Target, the DNA mimic protein DMP19 C-terminal domain-containing protein from Bacteroidaceae (possibly one domain of it): MNALDNILEKIPYLSADDIIQTLGEEMYKGKDKDFPELDKLGNYPNFIQDAIYIIEFDTELAMNGIGGVLDNRTACLIPKIIKAFQNIGSNQEADILSQIYVINQTSPWSNEIETLGKSFYLYTDFDIWSLLETYVEQEKNKYIANTHLNRP

Starting design, a 72-residue minibinder: MTEYDRAVMEKFVEDAERQSFESFVKSLKRDVYYLAGEYGATDEEIERMERLADAVAEGGPSAIDALRELLN

A model of the two together, with the target as the first chain:
């Protein structure tokens, strides 16, 4: 079992905030990978995938700016990150990232990308972590209810 | 102070300027582990920075002021 499988087993016992924080720690912990490749999460619950994509985006943006998001492993995840922002209700962030994604296809060094990359509202009007926490709590409760209904 | 130690401390100071303290402390160990991969940090170096992250979370905003002074 990998670190993500262990988190899934603990979902009934973790708050949404604990799930998000544990995901963020385990995604980068250790030199030996014990976390799945981020482009191979298809069999995990959708709300878990969305949380992982938001965390990866925030981390890479904070570490390396929009250039890192577009050049590093995050680059192949951008459509999934856009969808994750939409799912948690952050349509402003989804729109900004969608514009950057389109512009990057034809003008990868444009000043417009840099300007848009500084316009993310992650921590201002709505606090992205509060939105993600609310989303994860709601989806966690659905997940637990479905697990109880399907217990052998 | 290793290059890894400095990178972690600088990131903590930078991130604290962008967020409420409550939100900021959620990213501390994530950043410790991310930077450990970039710098090839040893287990001992990582454990030292985990302890720093815990101390910052417990110490509140004044811990960030102490880091700024140490870096200068």
């Amino acid at each position: 079992m990998n670190a993500l499988d262990n988190i899934l087993e603990k979902i009934p016992y973790l708050s949404a905030d604990d799930i998000i924080q544990t995901l963020g720690e385990e995604m980068y912990k250790g030199k030996d990978k014990d976390f799945p490749e981020l482009d191979k999460l298809g069999n995990y619950p959708n709300f878990i995938q969305d949380a992982i994509y938001i965390i990866e985006f925030d981390t890479e943006l904070a570490m390396n700016g929009i250039g890192g998001v577009l050049d590093n492993r995050t680059a192949c995840l951008i459509p999934k990150i856009i969808k994750a922002f939409q799912n948690i209700g952050s349509n402003q962030e989804a729109d900004i990232l969608s514009q950057i994604y389109v512009i990057n296809q034809t003008s990868p060094w444009s000043n417009e990308i840099e300007t848009l990359g500084k316009s993310f509202y992650l921590y201002t009007d709505f606090d992205i972590w509060s939105l993600l926490e609310t989303y994860v709590e709601q989806e966690k409760n659905k997940y637990i209810a479905n697990t109880h209904l399907n217990r052998p | 102070m290793t290059e890894y130690d400095r990178a972690v401390m600088e990131k903590f100071v930078e991130d604290a300027e962008r967020q409420s303290f409550e939100s900021f402390v959620k990213s501390l160990k994530r950043d410790v582990y991310y930077l450990a991969g970039e710098y090839g940090a040893t287990d001992e170096e990582i454990e030292r920075m985990e302890r720093l992250a815990d101390a910052v979370a417990e110490g509140g905003p004044s811990a960030i002021d102490a880091l700024r002074e140490l870096l200068n």

The site was largely helical, mixing acidic residues such as Asp17, Glu25 and Asp58 with nonpolar surface from Tyr28, Ala62 and Met63. The binder met it mainly through helix 2, with helix 1 alongside. All structures and binding effects here were computed rather than measured. Each variant was built on and compared with the baseline, the best design so far, and its substitutions were kept only if it improved the prediction.

## Variant 1

Y33D replaced a helix 2 tyrosine lying against target Glu25, Tyr28 and Lys29, while A41E changed a noncontacting loop residue. The predicted effect was strongly negative, and no reliable complex emerged. Losing the ring and placing an acid near Glu25 may both have hurt.

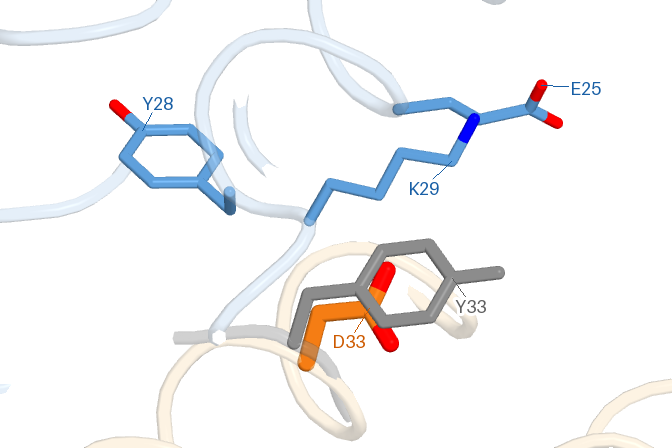
Y33D, with the old side chain gray, the new one orange, and target Glu25, Tyr28 and Lys29 blue. Only one of the repeated predictions is pictured each time, with dashes for its possible hydrogen bonds; the description keeps to bonds found in a majority of the models.

## Variant 2

K29H and R30M altered helix 2. Binder Lys29 had touched target Glu25, while Arg30 lay against target Gly24 and Tyr28, hydrogen-bonded to Thr59 and formed a salt bridge with Asp58. The pair was expected to reduce affinity. Histidine made little contact, and methionine reached target Ile20, Ile55 and Trp129, probably too little compensation for leaving Asp58 unpaired.

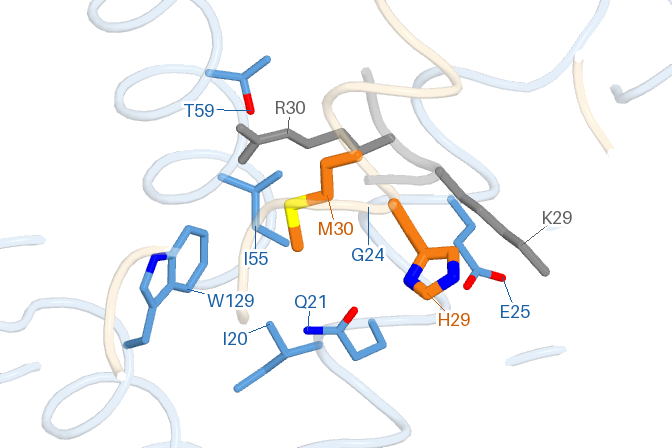
R30M and K29H near target Ile20, Glu25, Ile55 and Trp129.

## Variant 3

K26R changed the helix 2 lysine paired with target Asp17, and K29M the one touching Glu25. Predicted affinity was essentially unchanged. Arginine kept the salt bridge, added another to target Glu133 and met Trp129, while methionine still touched Glu25. The contacts did not explain the lack of gain.

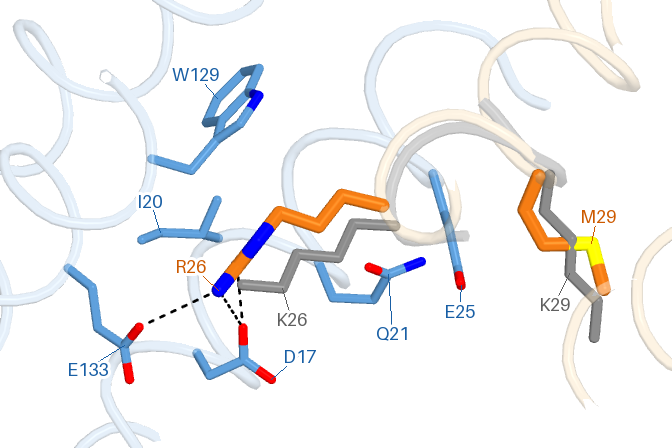
K26R and K29M with target Asp17, Glu25, Trp129 and Glu133.

## Variant 4

K29W and L35M replaced helix 2 residues resting on target Glu25 and Met63, respectively. The predicted effect was negative. Both new side chains only grazed the target, and the binder's polar bonds to target Asp17 and Thr59 disappeared, suggesting a less well seated helix.

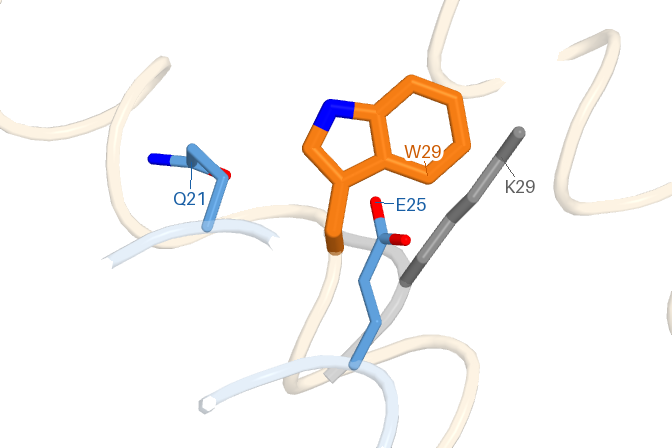
K29W beside target Gln21 and Glu25.

## Variant 5

K29D reversed the charge beside target Glu25, and R30K exchanged the arginine bonded to target Asp58 and Thr59. Affinity was expected to fall sharply, and the binder could not be placed confidently. Repulsion from Glu25 was plausible, and lysine may have failed to reproduce arginine's hydrogen bonding.

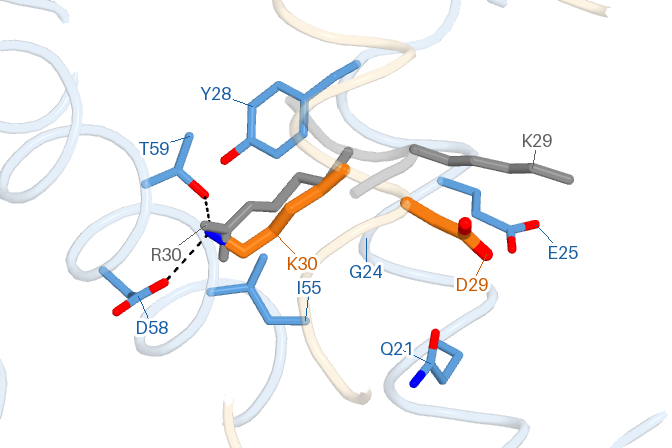
R30K and K29D with target Glu25, Asp58 and Thr59.

## Variant 6

Y34K removed a helix 2 ring that lay against target Tyr28, Thr59 and Met63 and hydrogen-bonded to Glu60 and Asn64. T42W changed a noncontacting loop residue. The predicted effect was strongly negative, with no dependable binding mode. A flexible lysine probably could not replace tyrosine's flat surface and positioned hydroxyl.

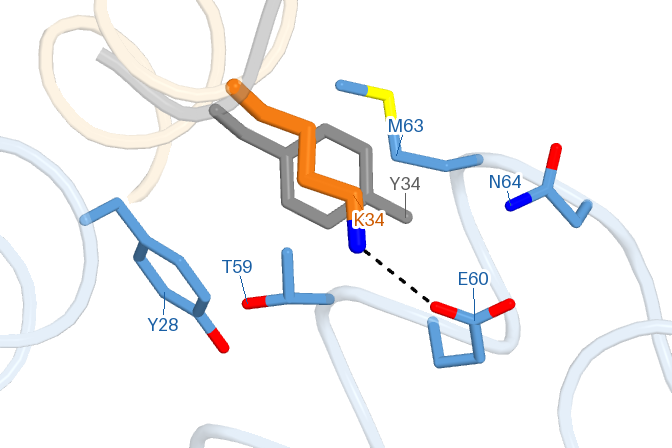
Y34K among target Tyr28, Glu60, Met63 and Asn64.

## Variant 7

R18F changed a helix 1 residue grazing target Ala62 and Tyr123, and R30H replaced the partner of target Asp58. Together they were expected to reduce affinity greatly, and the binder's placement became uncertain. Histidine, shorter and mostly neutral, was unlikely to sustain the salt bridge.

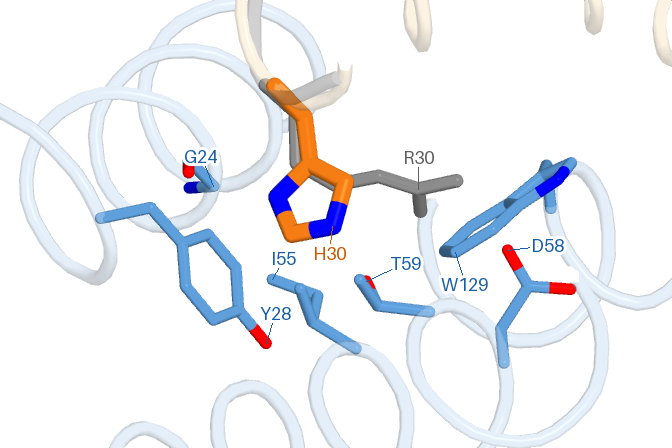
R30H laid onto the earlier design's pose, near target Tyr28, Asp58 and Thr59.

## Variant 8

S23N altered a helix 2 serine brushing target Asp127 and Trp129, while Y34S removed the ring between target Tyr28 and Met63. A large negative effect was predicted, without a trustworthy complex. Serine was probably too short to fill the ring's space or reach its hydrogen-bond partners.

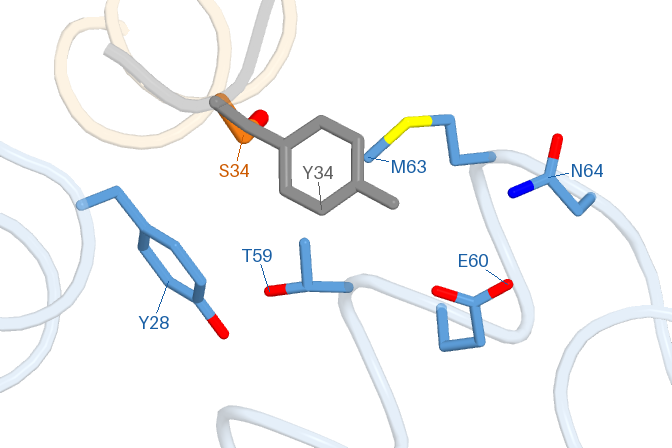
Y34S with target Tyr28, Glu60, Met63 and Asn64.

## Variant 9

K11L replaced a helix 1 lysine that hydrogen-bonded to the target's Ala62 backbone and touched Met63, and K29N changed the contact with target Glu25. Affinity was expected to decline. Asparagine gained a hydrogen bond to Glu25, but leucine kept only the Met63 contact, and binder Tyr34 lost its bond to target Asn64. The lost bonds may have outweighed the new one.

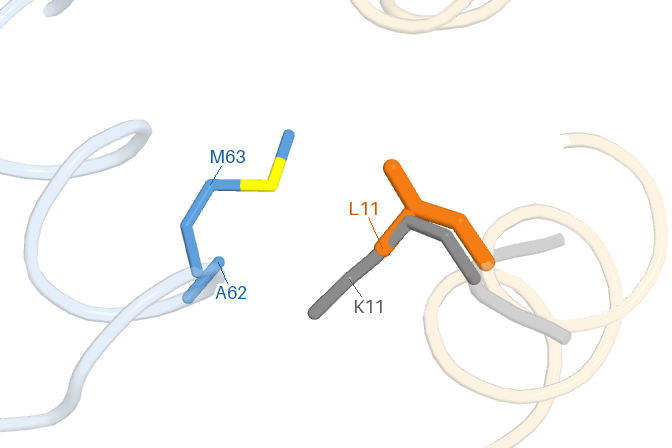
K11L beside target Ala62 and Met63.

## Variant 10

D15E, K26M, D31P and Y33E changed residues that, respectively, grazed target Ala62, paired with Asp17, touched Met63 and covered Glu25, Tyr28 and Lys29. The predicted effect was strongly negative, leaving no reliable structure of the complex. Proline could have distorted helix 2, and the added negative charge probably suited this acidic site poorly.

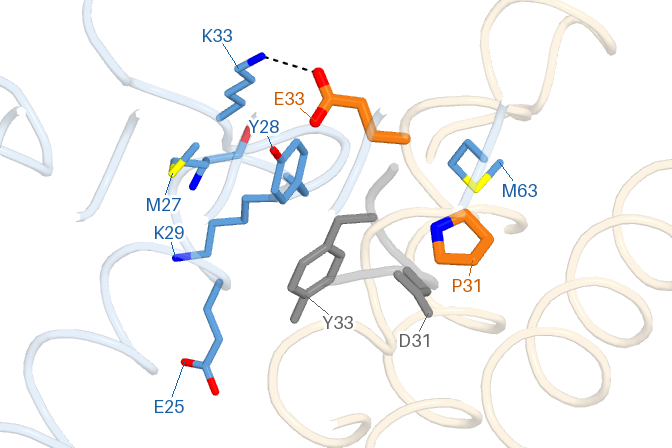
Y33E and D31P with target Glu25, Tyr28, Lys29 and Met63.

## Variant 11

K11L, D31S and L35M altered residues surrounding target Met63, and R18N one grazing Ala62 and Tyr123. The set was expected to reduce affinity substantially. The bond to the target's Ala62 backbone vanished, and binder Ser31 and Met35 scarcely reached Met63, suggesting that this patch needed closer coverage.

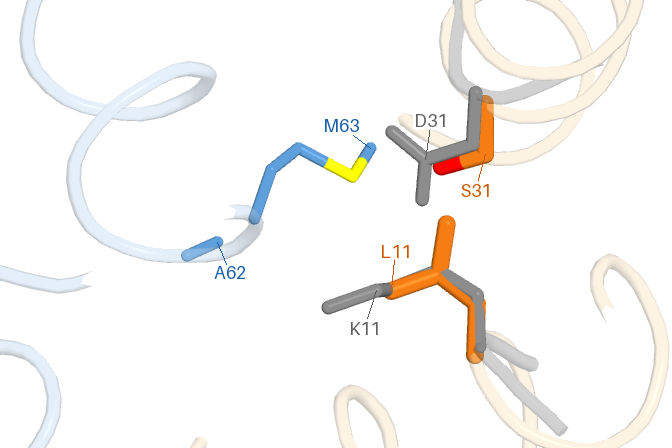
K11L and D31S near target Ala62 and Met63.

## Variant 12

K29F replaced the lysine on target Glu25, and R30T the arginine paired with Asp58. The predicted effect was negative. Phenylalanine preserved the Glu25 contact, while threonine touched target Tyr28 and hydrogen-bonded to the Gly24 backbone. Leaving Asp58 without a positive partner was a likely cost.

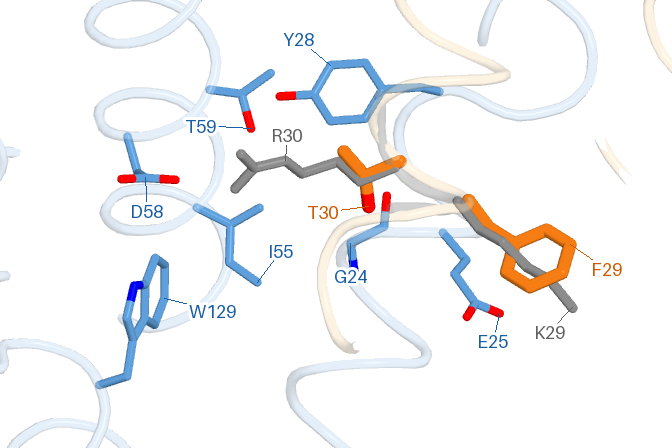
R30T and K29F with target Gly24, Glu25, Tyr28 and Asp58.

## Variant 13

R18H and Q19F changed residues near target Tyr123, R30M the partner of Asp58, and L35V a contact with Met63. Reduced affinity was predicted. The binder shifted, with its Phe19 meeting target Ala62, Leu122 and Tyr123 but its Val35 hardly reaching Met63. The lost salt bridge may have contributed, as may binder Glu50 approaching the like-charged target Glu25.

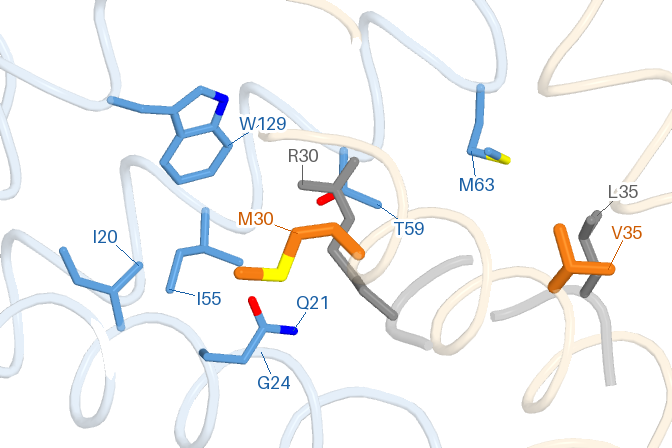
R30M and L35V near target Ile20, Gly24, Ile55 and Met63.

## Variant 14

S23T, K29I, R30E and D31L replaced helix 2 residues that, respectively, brushed target Asp127, touched Glu25, paired with Asp58 and rested on Met63. The predicted effect was strongly negative, and no convincing arrangement was found. Glutamate near Asp58 could have turned attraction into repulsion, though its role was not isolated.

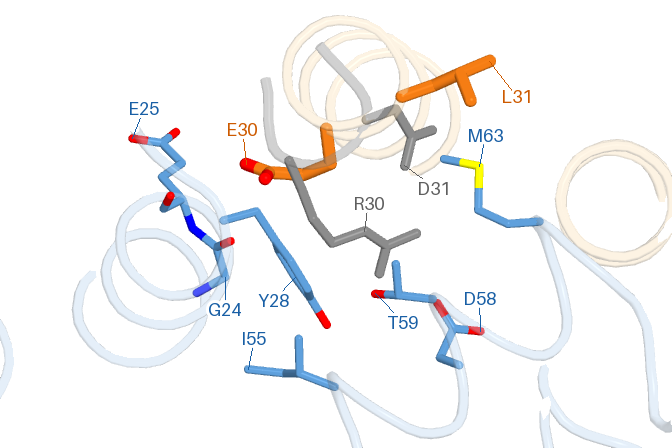
R30E and D31L laid onto the earlier design's pose, with target Tyr28, Asp58 and Met63.

## Variant 15

F12Y changed a noncontacting helix 1 residue, and R30P the arginine bonded to target Asp58 and Thr59. Affinity was expected to drop steeply, with the binder's position unresolved. Proline lacks both a charge and a backbone amide hydrogen, so it probably disturbed the helix besides removing the salt bridge.

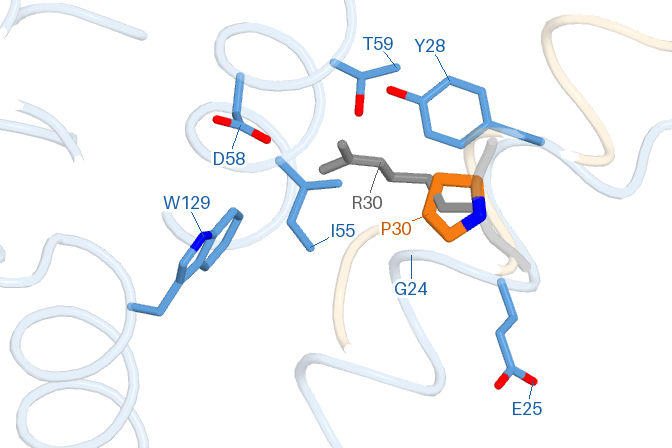
R30P near target Gly24, Tyr28, Asp58 and Thr59.

## Variant 16

With the starting design still the baseline, R18L replaced the arginine grazing target Ala62 and Tyr123, and D31Y the aspartate on Met63. The pair was expected to enhance affinity greatly and became the baseline. Leucine settled against Tyr123 and tyrosine against Met63, while binder Gln19 gained a hydrogen bond to target Trp129. Both substitutions plausibly matched nonpolar surface better than the charged originals, but neither was tested alone.

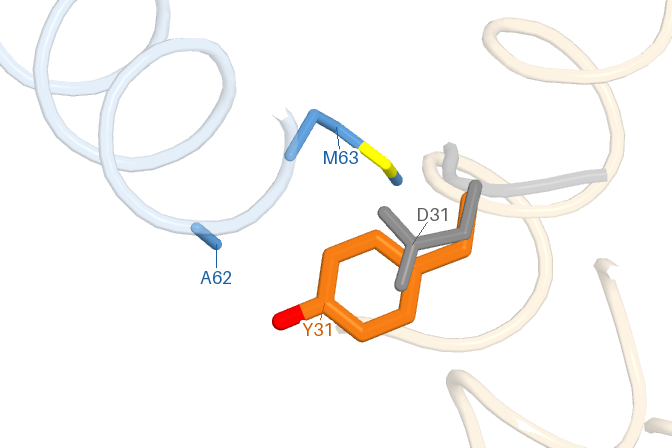
D31Y beside target Ala62 and Met63.

## Variant 17

D15L in helix 1 and E58A in helix 3 removed acids that had no consistent target contact in the new baseline. The predicted effect was positive, and both were kept. Leucine reached target Ala62, binder Lys11 added a hydrogen bond to the target's Met63 backbone, and the alanine stayed out of contact. Wider nonpolar coverage, less negative charge, or both may have helped.

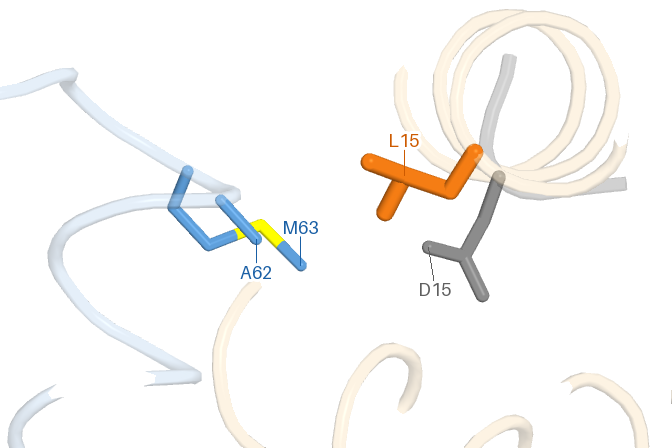
D15L near target Ala62 and Met63.

## Variant 18

T2S and E3A changed noncontacting residues near the N-terminus, S27K a helix 2 serine brushing target Trp129, and R30T the arginine paired with Asp58. The combination was expected to enhance affinity and was retained. Binder Lys27 took over the Asp58 salt bridge and lay against Trp129, while Thr30 touched target Gly24 and Tyr28 and hydrogen-bonded to the Glu25 backbone. Binder Ser23 also bonded to target Asp127, and Leu18 moved from target Tyr123 to Leu122. The replacement charge may explain why R30T was compatible with a gain here, unlike in variant 12.

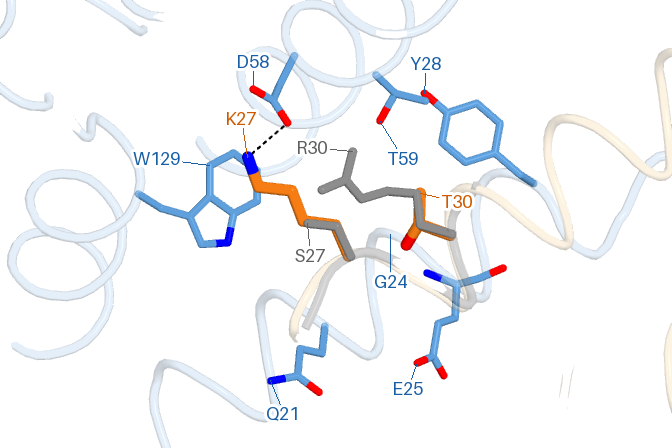
R30T and S27K with target Gly24, Glu25, Tyr28, Asp58 and Trp129.

## The final design

Variant 18 was the best overall, with predicted affinity far above the start. It carried T2S, E3A, D15L, R18L, S27K, R30T, D31Y and E58A, and its interface was modelled confidently.

Final sequence: MSAYDRAVMEKFVELAELQSFESFVKKLKTYVYYLAGEYGATDEEIERMERLADAVAAGGPSAIDALRELLN

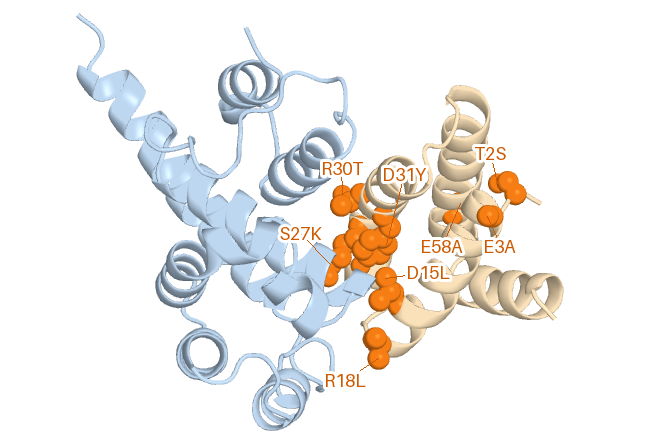
The final complex, with the target pale blue, the binder pale orange and side chains differing from the start as orange spheres.

The predictions favored an intact helix 2 presenting aromatic rings: binder Tyr33 and Tyr34 against target Tyr28, and binder Tyr31 and Tyr34, aided by Leu35, around target Met63. Tyr34 also supplied hydrogen bonds to target Glu60 and Asn64. On helix 1, they favored leucines at 15 and 18 against target Ala62 and Leu122, with Lys11 bonding to the target backbone.

They also favored positive partners for the target's acids: lysine or arginine at binder position 26 for Asp17 and Glu133, and either binder Arg30 or Lys27 with a small Thr30 for Asp58. Variants with acids at binder positions 29, 30 or 33, proline in helix 2, no ring at 33 or 34, or no salt bridge to Asp58 were all predicted to bind less well, although each carried more than one substitution.